The target is a ubiquitin-like domain-containing protein from Candidatus Rokubacteria bacterium.

Target sequence: METKHHVINIVVEVDGRNRHVRFETSPITGREIRERAGAPLTDDLTQLVHGKPSGGNIGLDDLVAIKDGDHFIALPTGTVS

Starting antibody Fv, numbered sequentially along each chain: VH: QVQLKQSGPGLVAPSQSLSITCTVSGFKGNDYGVSWVRQPPGKGLEWLGVILVRGGKEYNSALKSRLTISKDNSKSQVFLKMNSLQSEDTARYYCASMPLYSFAKDYWGQGTSVTVSA VL: DVLMTQSPLSLPVSLGDQASISCRSSQSVVGFNVELNVEWYLQKPGQSPKLLIYKASNRASGVPNRFSGSGSGTDFTLKISRVEAEDLGVYYCFQNYDDEDTFGGGTKLEIK

This is the structural model for those sequences.
Amino acid sequence: METKHHVINIVVEVDGRNRHVRFETSPITGREIRERAGAPLTDDLTQLVHGKPSGGNIGLDDLVAIKDGDHFIALPTGTVS
Amino acid sequence: QVQLKQSGPGLVAPSQSLSITCTVSGFKGNDYGVSWVRQPPGKGLEWLGVILVRGGKEYNSALKSRLTISKDNSKSQVFLKMNSLQSEDTARYYCASMPLYSFAKDYWGQGTSVTVSA
Amino acid sequence: DVLMTQSPLSLPVSLGDQASISCRSSQSVVGFNVELNVEWYLQKPGQSPKLLIYKASNRASGVPNRFSGSGSGTDFTLKISRVEAEDLGVYYCFQNYDDEDTFGGGTKLEIK
Repeated sequence: METKHHVINIVVEVDGRNRHVRFETSPITGREIRERAGAPLTDDLTQLVHGKPSGGNIGLDDLVAIKDGDHFIALPTGTVS
Repeated sequence: QVQLKQSGPGLVAPSQSLSITCTVSGFKGNDYGVSWVRQPPGKGLEWLGVILVRGGKEYNSALKSRLTISKDNSKSQVFLKMNSLQSEDTARYYCASMPLYSFAKDYWGQGTSVTVSA
Repeated sequence: DVLMTQSPLSLPVSLGDQASISCRSSQSVVGFNVELNVEWYLQKPGQSPKLLIYKASNRASGVPNRFSGSGSGTDFTLKISRVEAEDLGVYYCFQNYDDEDTFGGGTKLEIK
């Protein structure tokens, strides 16, 4: 049997859209999350838990231990919610 | 308070084009997207497309070849153009705003009744 | 395309009844946490649609707490704990998964 691949599905909100993106590894960088979701690298990236922000901005080089169903929002830098 | 005011023709000849303007007020700046939705008489809602805050556009695949959505941020206006109208395109056409970073209410225009008749 | 199938098509009630409206997706609106793509709208006679619920379970501003949304898998439900006359009209579910959005066929909430 070949090695099983575990696909990790996350959601990133970009411009009011829920972008469903897939990864085969964890952890991944905030840069990779933005790129795969189609968000500009200049956006602030924040994890949401039950629809509410959890933690601060995830920087481009920060490692994120993503799990299936994790939810993020990407907003233009300096945007106030 | 956010308001969407629609303008456009009510009666259109077959094979002609429809143009509807949605004028948006009450947002700070241009941080909103706009969706377009139509409703044929006595029937349900049909999504037509959206223009996102940063200009991305997405369309109902069945209508994509006939639709154009555009936005003029300097006038706070969003436009729907639909070509080659047929009788099946008779409907009430709505614009609706989609805030970028708020869970605030979705805001809808009053609707534009469009009749396509010979 | 993802189809959103609503049931029932018509739901007759008495005022004060609990009402429950179902919406089922054909596929792909649901994965891990993708219920975040589901919305509910009410259209009262002669009016524009009004947002009730977004991201499957969050009430829009100004929506009474007698409205609640839930769902998992491909099945989503809107509940009204105590129907009032102002709640009558047609309810639509909506999904915004990926780049093509769809409405359900509608459920008419009406007096018996």

Every structure and outcome here is a computational prediction, and none has been confirmed by experiment.

## Design 1: VH position 101

Changing VH Tyr101 to Leu leaves the modelled interface about as good as that of the starting design, our first reference. In CDR-H3, the tyrosine rests against target Leu75 and Thr79, whereas leucine only grazes Leu75. The binder shifts, losing VL hydrogen bonds to target Asn18 and His20 but gaining VH packing on target Asp15, Arg17 and Thr79. These gains and losses may cancel, and the reference stays.

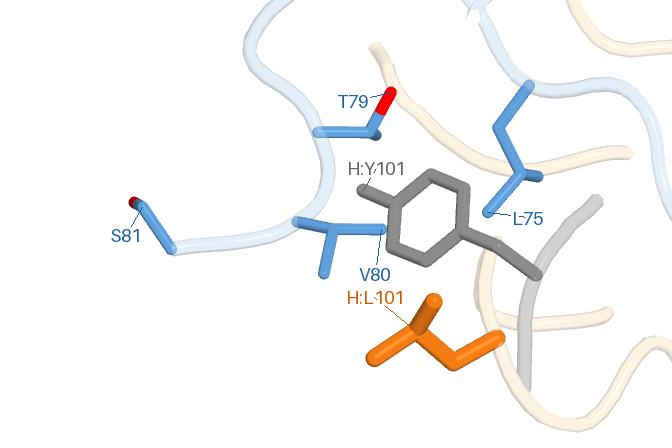
VH Tyr101 to Leu near target Leu75 and Thr79, with the old side chain gray, the new one orange and target residues blue. The close-ups each come from a single predicted structure, whose polar contacts are dashed; the text goes by what most predictions agree on, which may be fewer bonds.

## Design 2: VH 54, VL 32 and 34

With VH Arg54 to Lys, VL Phe32 to Arg and VL Val34 to Ile, the antibody is predicted to bind far worse. In the reference, VH Arg54 of CDR-H2 forms salt bridges with target Asp15 and Asp43 and packs against target Pro40 and Pro76. In CDR-L1, VL Phe32 lies against target Asp68, and VL Val34 brushes target His20.

The variant cannot be placed reliably on the target. Lysine keeps the charge but may span two carboxylates less well than arginine's broad guanidinium group, although the three changes cannot be judged separately. None is kept.

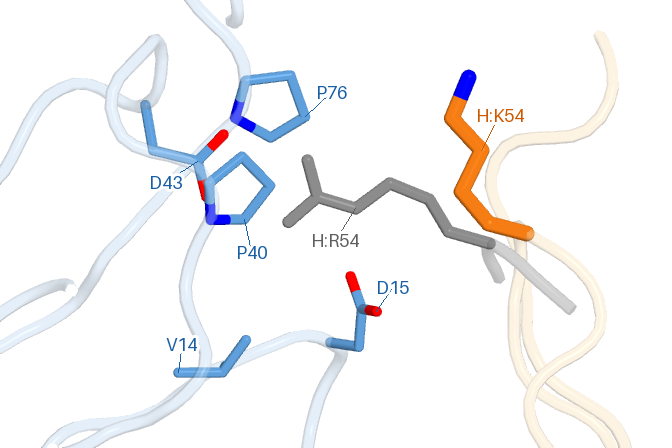
VH Arg54 to Lys, overlaid on the reference pose near target Asp15, Pro40, Asp43 and Pro76.

## Design 3: VH 103, VL 32 and 97

VH Phe103 to Tyr, VL Phe32 to Trp and VL Tyr97 to Arg together leave predicted binding essentially unchanged. VH Tyr103 reaches target Asp15 and Gly16, where phenylalanine has no lasting contact. VL Trp32 meets target Gly69 instead of Asp68, and VL Arg97 in CDR-L3 adds a hydrogen bond to the existing packing on target His20.

As the pose moves, VL Asp98 gains hydrogen bonds to target His20, while VL Leu36 and Asn37 lose theirs to target Asn18 and His20, respectively. The exchange appears even, and the reference holds.

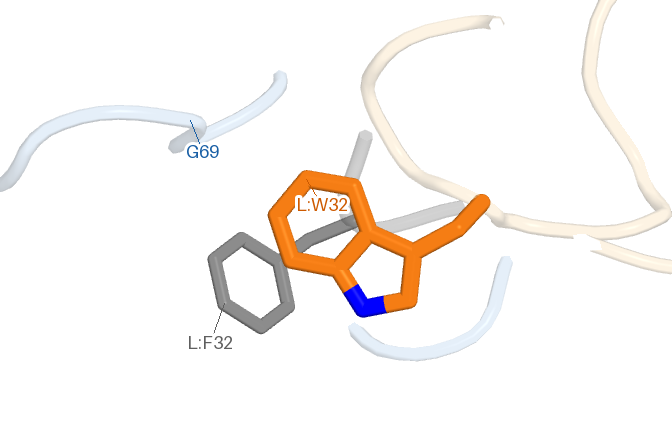
VL Phe32 to Trp beside target Gly69, with the old binder overlaid on the new pose.

## Design 4: VH position 100

VH Leu100 to Val makes no appreciable difference to the modelled interface. Neither side chain holds a steady contact with the target, which probably explains why shortening this CDR-H3 residue matters so little. Leucine stays.

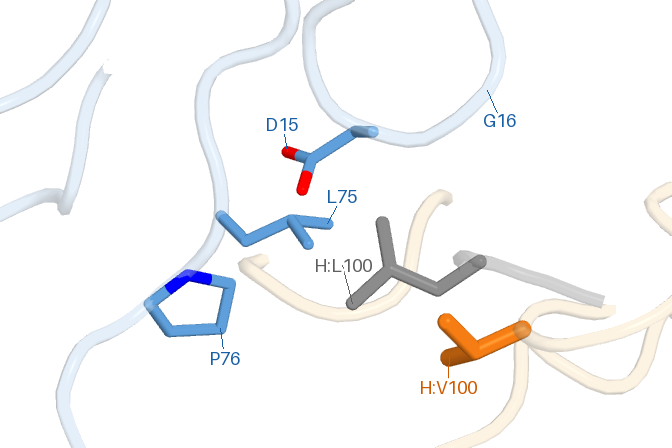
VH Leu100 to Val, shown with target Asp15, Gly16, Leu75 and Pro76.

## Design 5: VH position 53

On changing VH Val53 to Pro, the modelled interface improves. Valine only skims target Asp15, but proline packs against it, and neighbouring VH Arg54 gains a backbone hydrogen bond to the same aspartate. Proline's ring restricts the backbone and may hold CDR-H2 in a shape suited to that bond. This design becomes the reference.

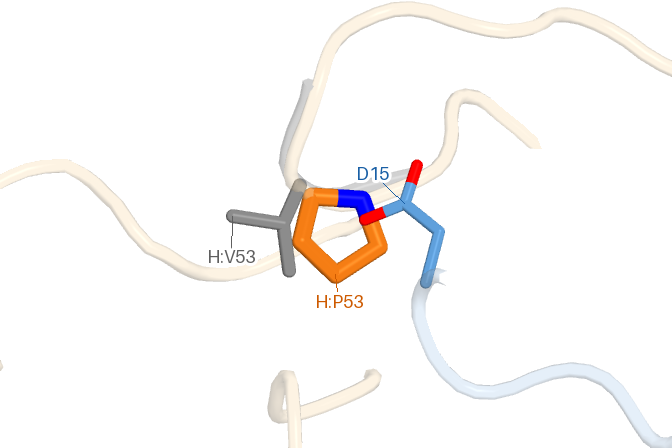
VH Val53 to Pro beside target Asp15.

## Design 6: VL position 35

The design with VL Glu35 to Gln is predicted to bind worse. The change removes a negative charge from CDR-L1 with little difference in size. Neither residue touches the target consistently, so the contacts do not explain the result. Glutamate is retained.

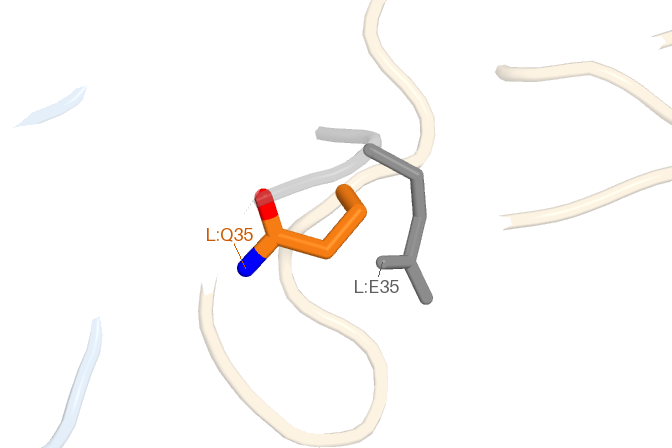
VL Glu35 to Gln, with no target residue near enough to draw.

## Design 7: VH 52 and 58, VL 31

Combining VH Leu52 to Ser, VH Glu58 to Asp and VL Gly31 to Val improves the modelled interface greatly. VH Leu52 leans on target Arg17, whereas the small, polar serine sits against target Asp15 and hydrogen-bonds to it. VH Asp58 preserves the salt bridges to target Arg17 and Arg19 with a shorter side chain. VL position 31 trades a glancing contact with target Asp68 for one with His71.

Elsewhere, VH Val50 now packs against target Arg17, and VL Tyr97 gains backbone hydrogen bonds to target Asn18 and His20. A hydroxyl is a good partner for a carboxylate, so serine plausibly contributes, but the credit belongs to the set. All three changes enter the reference.

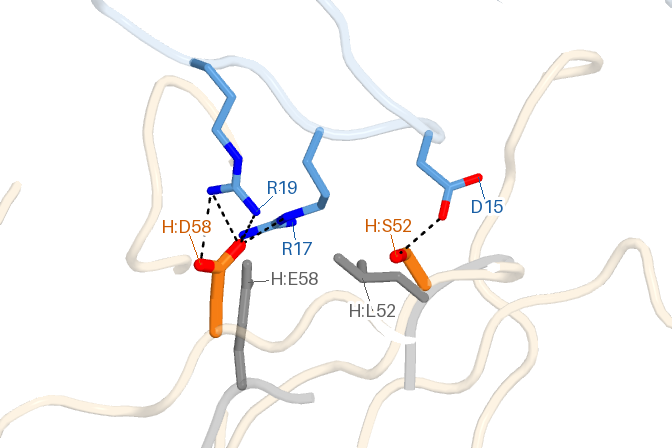
VH Glu58 to Asp and VH Leu52 to Ser among target Asp15, Arg17 and Arg19.

## Design 8: VL position 32

After VL Phe32 to Gly, the antibody is predicted to bind better. In the current reference the ring rests on target Gly69, while glycine makes only faint contacts with target His50, Gly69 and His71. These contacts alone do not account for the gain, though glycine's flexibility may let CDR-L1 settle more comfortably. The change is carried forward.

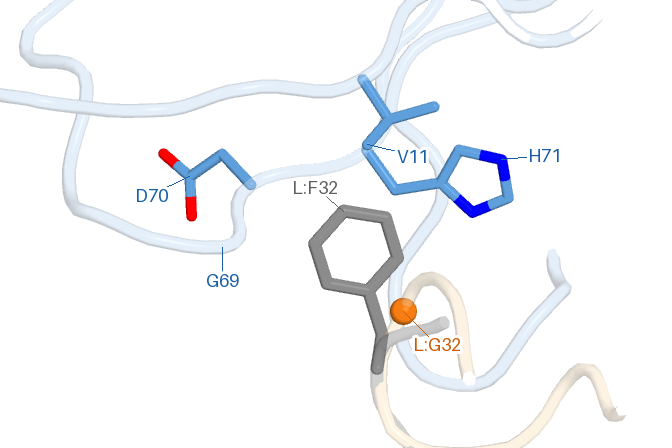
VL Phe32 to Gly near target Val11, Gly69, Asp70 and His71.

## Design 9: VL position 98

VL Asp98 to Asn makes the modelled interface deteriorate sharply. This CDR-L3 aspartate makes a backbone hydrogen bond to target Arg17 and packs against target His20, whereas asparagine has just a hydrogen bond to His20. Since the two are similar in shape, the negative charge probably matters beside this arginine-bearing strand. Aspartate stays.

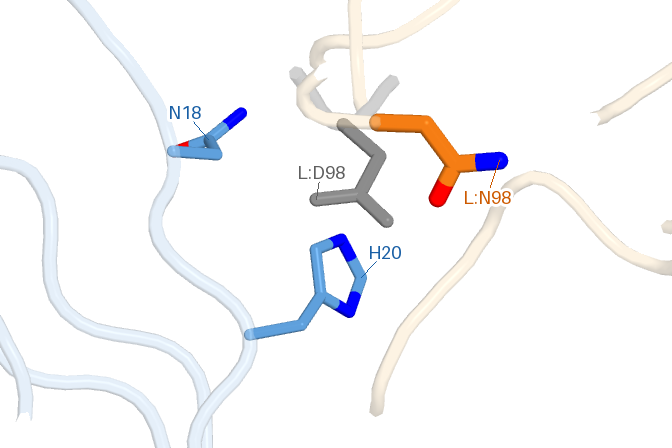
VL Asp98 to Asn beside target Asn18 and His20.

## Design 10: VH 52 and 58, VL 97

A design carrying VH Ser52 to Gln, VH Asp58 to Glu and VL Tyr97 to Phe is predicted to bind much worse. In the reference, these residues respectively engage target Asp15, the Arg17 and Arg19 pair, and Asn18 and His20. No dependable pose emerges for the variant. The longer VH side chains might crowd the site, but their effect cannot be separated from the loss of the tyrosine hydroxyl. The reference is unchanged.

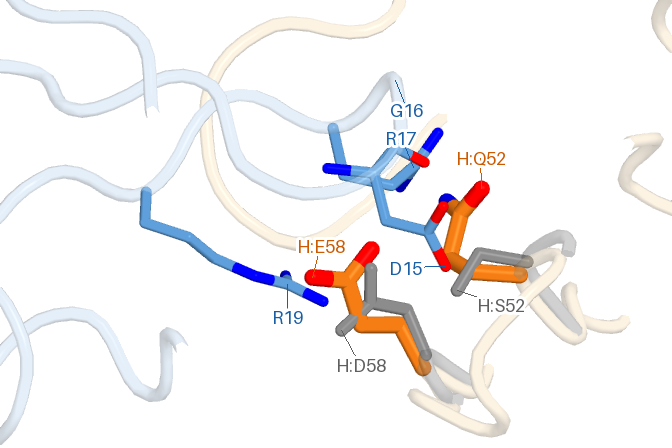
VH Ser52 to Gln and VH Asp58 to Glu, overlaid on the reference pose near target Asp15, Arg17 and Arg19.

## Design 11: VL position 34

With VL Val34 to Leu, predicted binding stays about level. Both hydrophobic side chains lie against target His50, so the extra carbon seems to add nothing useful. The reference keeps valine.

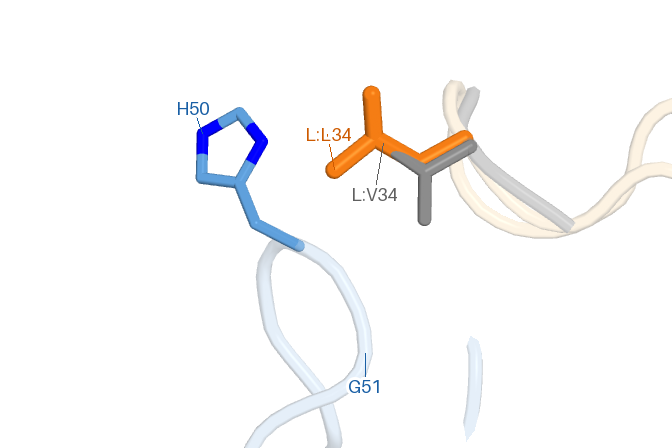
VL Val34 to Leu next to target His50 and Gly51.

## Design 12: VH position 52

When we change VH Ser52 to Pro, the modelled interface deteriorates. Proline packs against target Asp15 and Arg17 but cannot donate serine's hydrogen bond to Asp15. VH Met98 also loses its contact with target Gly16. New packing by VH Phe103 and a backbone hydrogen bond from VH Gly56 to target Arg19 apparently fail to compensate, and serine remains.

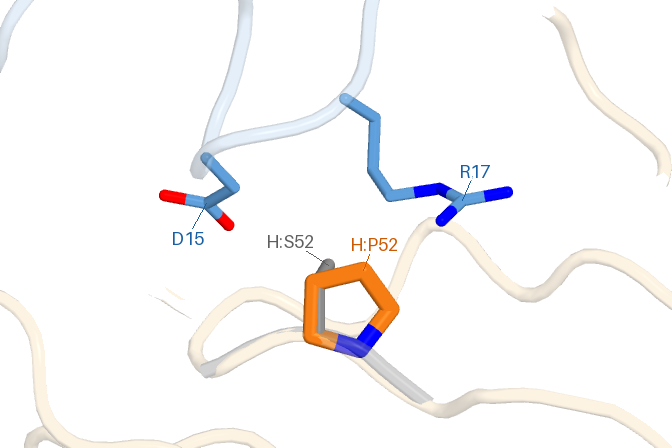
VH Ser52 to Pro beside target Asp15 and Arg17.

## Design 13: VH 53 and 54, VL 96

VH Pro53 to Arg, VH Arg54 to Tyr and VL Asn96 to Asp give an antibody predicted to bind far worse. The VH changes remove both the proline that rests on target Asp15 and the charge that pairs with target Asp15 and Asp43. VL Asn96 only lightly touches target Arg17 and Asn18. Disruption around Asp15 is a reasonable guess, but the variant's placement is uncertain and no change is isolated. All are discarded.

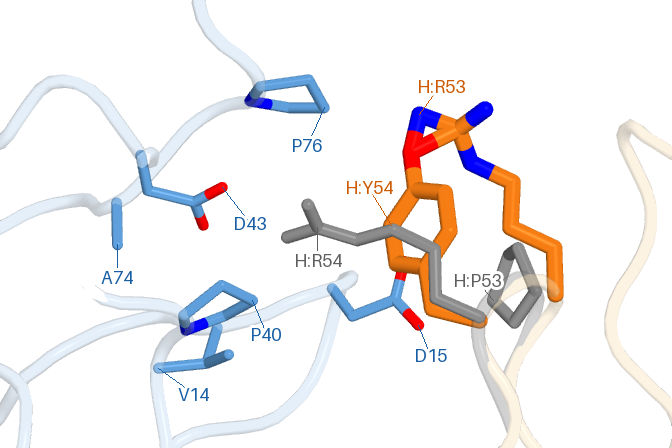
VH Arg54 to Tyr and VH Pro53 to Arg, overlaid on the reference pose near target Asp15, Asp43 and Pro76.

## Design 14: VH position 58

Changing VH Asp58 to Gly causes a large deterioration in the modelled interface. Glycine has no carboxylate, so the salt bridges from this position to target Arg17 and Arg19 vanish. The binder shifts: VH Ser52 now bonds to the backbone of target Asp15, and VH Leu100 meets target Leu75 and Pro76. The aspartate appears to anchor the pose, and it is retained.

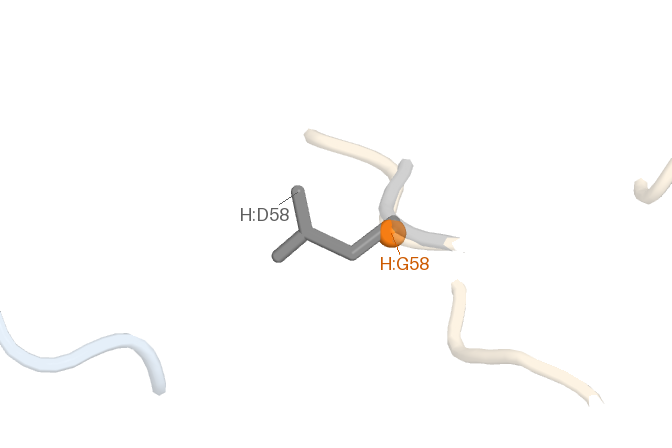
VH Asp58 to Gly, with the old binder overlaid on the new pose and no target residue near enough to draw.

## Design 15: VH position 52

With VH Ser52 to Arg, predicted binding is far worse. Arginine packs against target Asp15 and Arg17 and bonds to the backbone of target Gly16, but the hydrogen bond to Asp15 is gone and a positive charge now lies close to Arg17. The pose moves, and VH Asp58 loses its salt bridge to target Arg19. Bulk and repulsion probably compound the missing hydrogen bond. Serine stays.

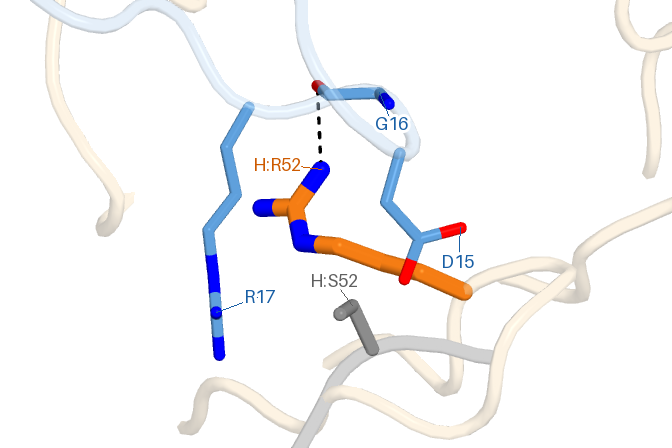
VH Ser52 to Arg near target Asp15, Gly16 and Arg17.

## Design 16: VH position 54

VH Arg54 to Tyr, made alone, causes the modelled interface to deteriorate severely. A neutral ring cannot reproduce arginine's salt bridges to target Asp15 and Asp43, which likely explains why no reliable pose is found. This change could be enough to account for design 13, and it is not adopted.

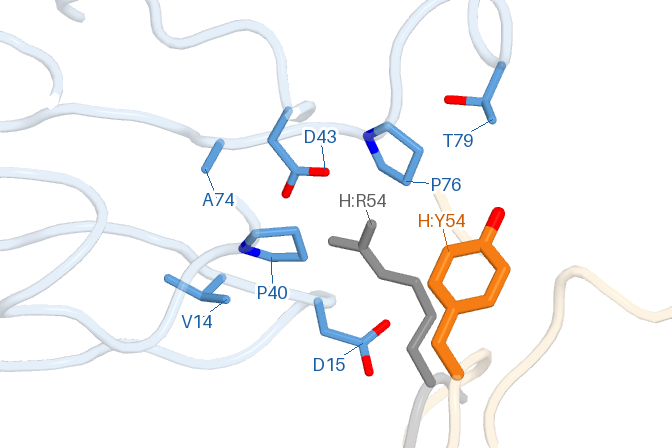
VH Arg54 to Tyr, overlaid on the reference pose near target Asp15, Asp43 and Pro76.

## What the predictions favor

The best design overall is design 8, which is predicted to bind far better than the start and has a confidently modelled interface. It carries VH Leu52 to Ser, VH Val53 to Pro, VH Glu58 to Asp, VL Gly31 to Val and VL Phe32 to Gly.

Its sequence: VH: QVQLKQSGPGLVAPSQSLSITCTVSGFKGNDYGVSWVRQPPGKGLEWLGVISPRGGKDYNSALKSRLTISKDNSKSQVFLKMNSLQSEDTARYYCASMPLYSFAKDYWGQGTSVTVSA VL: DVLMTQSPLSLPVSLGDQASISCRSSQSVVVGNVELNVEWYLQKPGQSPKLLIYKASNRASGVPNRFSGSGSGTDFTLKISRVEAEDLGVYYCFQNYDDEDTFGGGTKLEIK

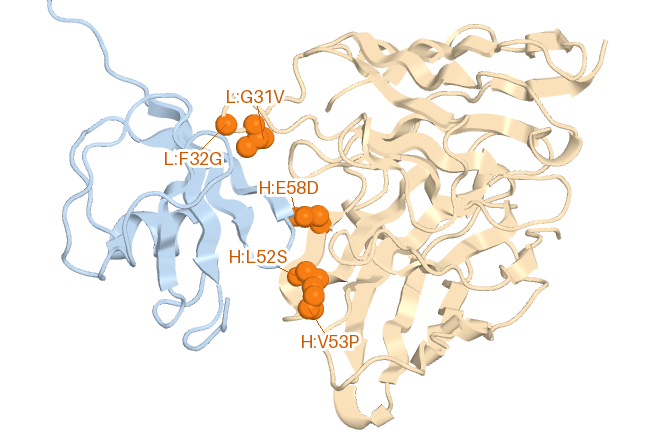
The whole final complex, with the target pale blue, the binder pale orange and side chains that differ from the start as orange spheres.

The predictions favor a binder that complements the target's stretch from Asp15 to His20. Around target Asp15, they prefer a small hydrogen-bond donor at VH 52, proline at VH 53, and an arginine at VH 54 that also reaches target Asp43. Along the basic strand they prefer acidic residues: VH Asp58 pairs with target Arg17 and Arg19, and VL Asp98 lies beside target Arg17 and His20. VL Asp101 also forms a salt bridge with target Arg17, though its importance is untested.

Supporting contacts come from VH Val50 and Met98 packing against target Arg17, and from VL Asn37 and the VL Tyr97 backbone bonding to target Asn18. In CDR-L1, the favored arrangement has glycine at VL 32, with modest hydrophobic side chains at VL 31, against target Val11 and His71, and at VL 34, against target His50.

The predictions argue against removing the charge at VH 54, VH 58, VL 98 or VL 35, and against proline or a bulky cation at VH 52.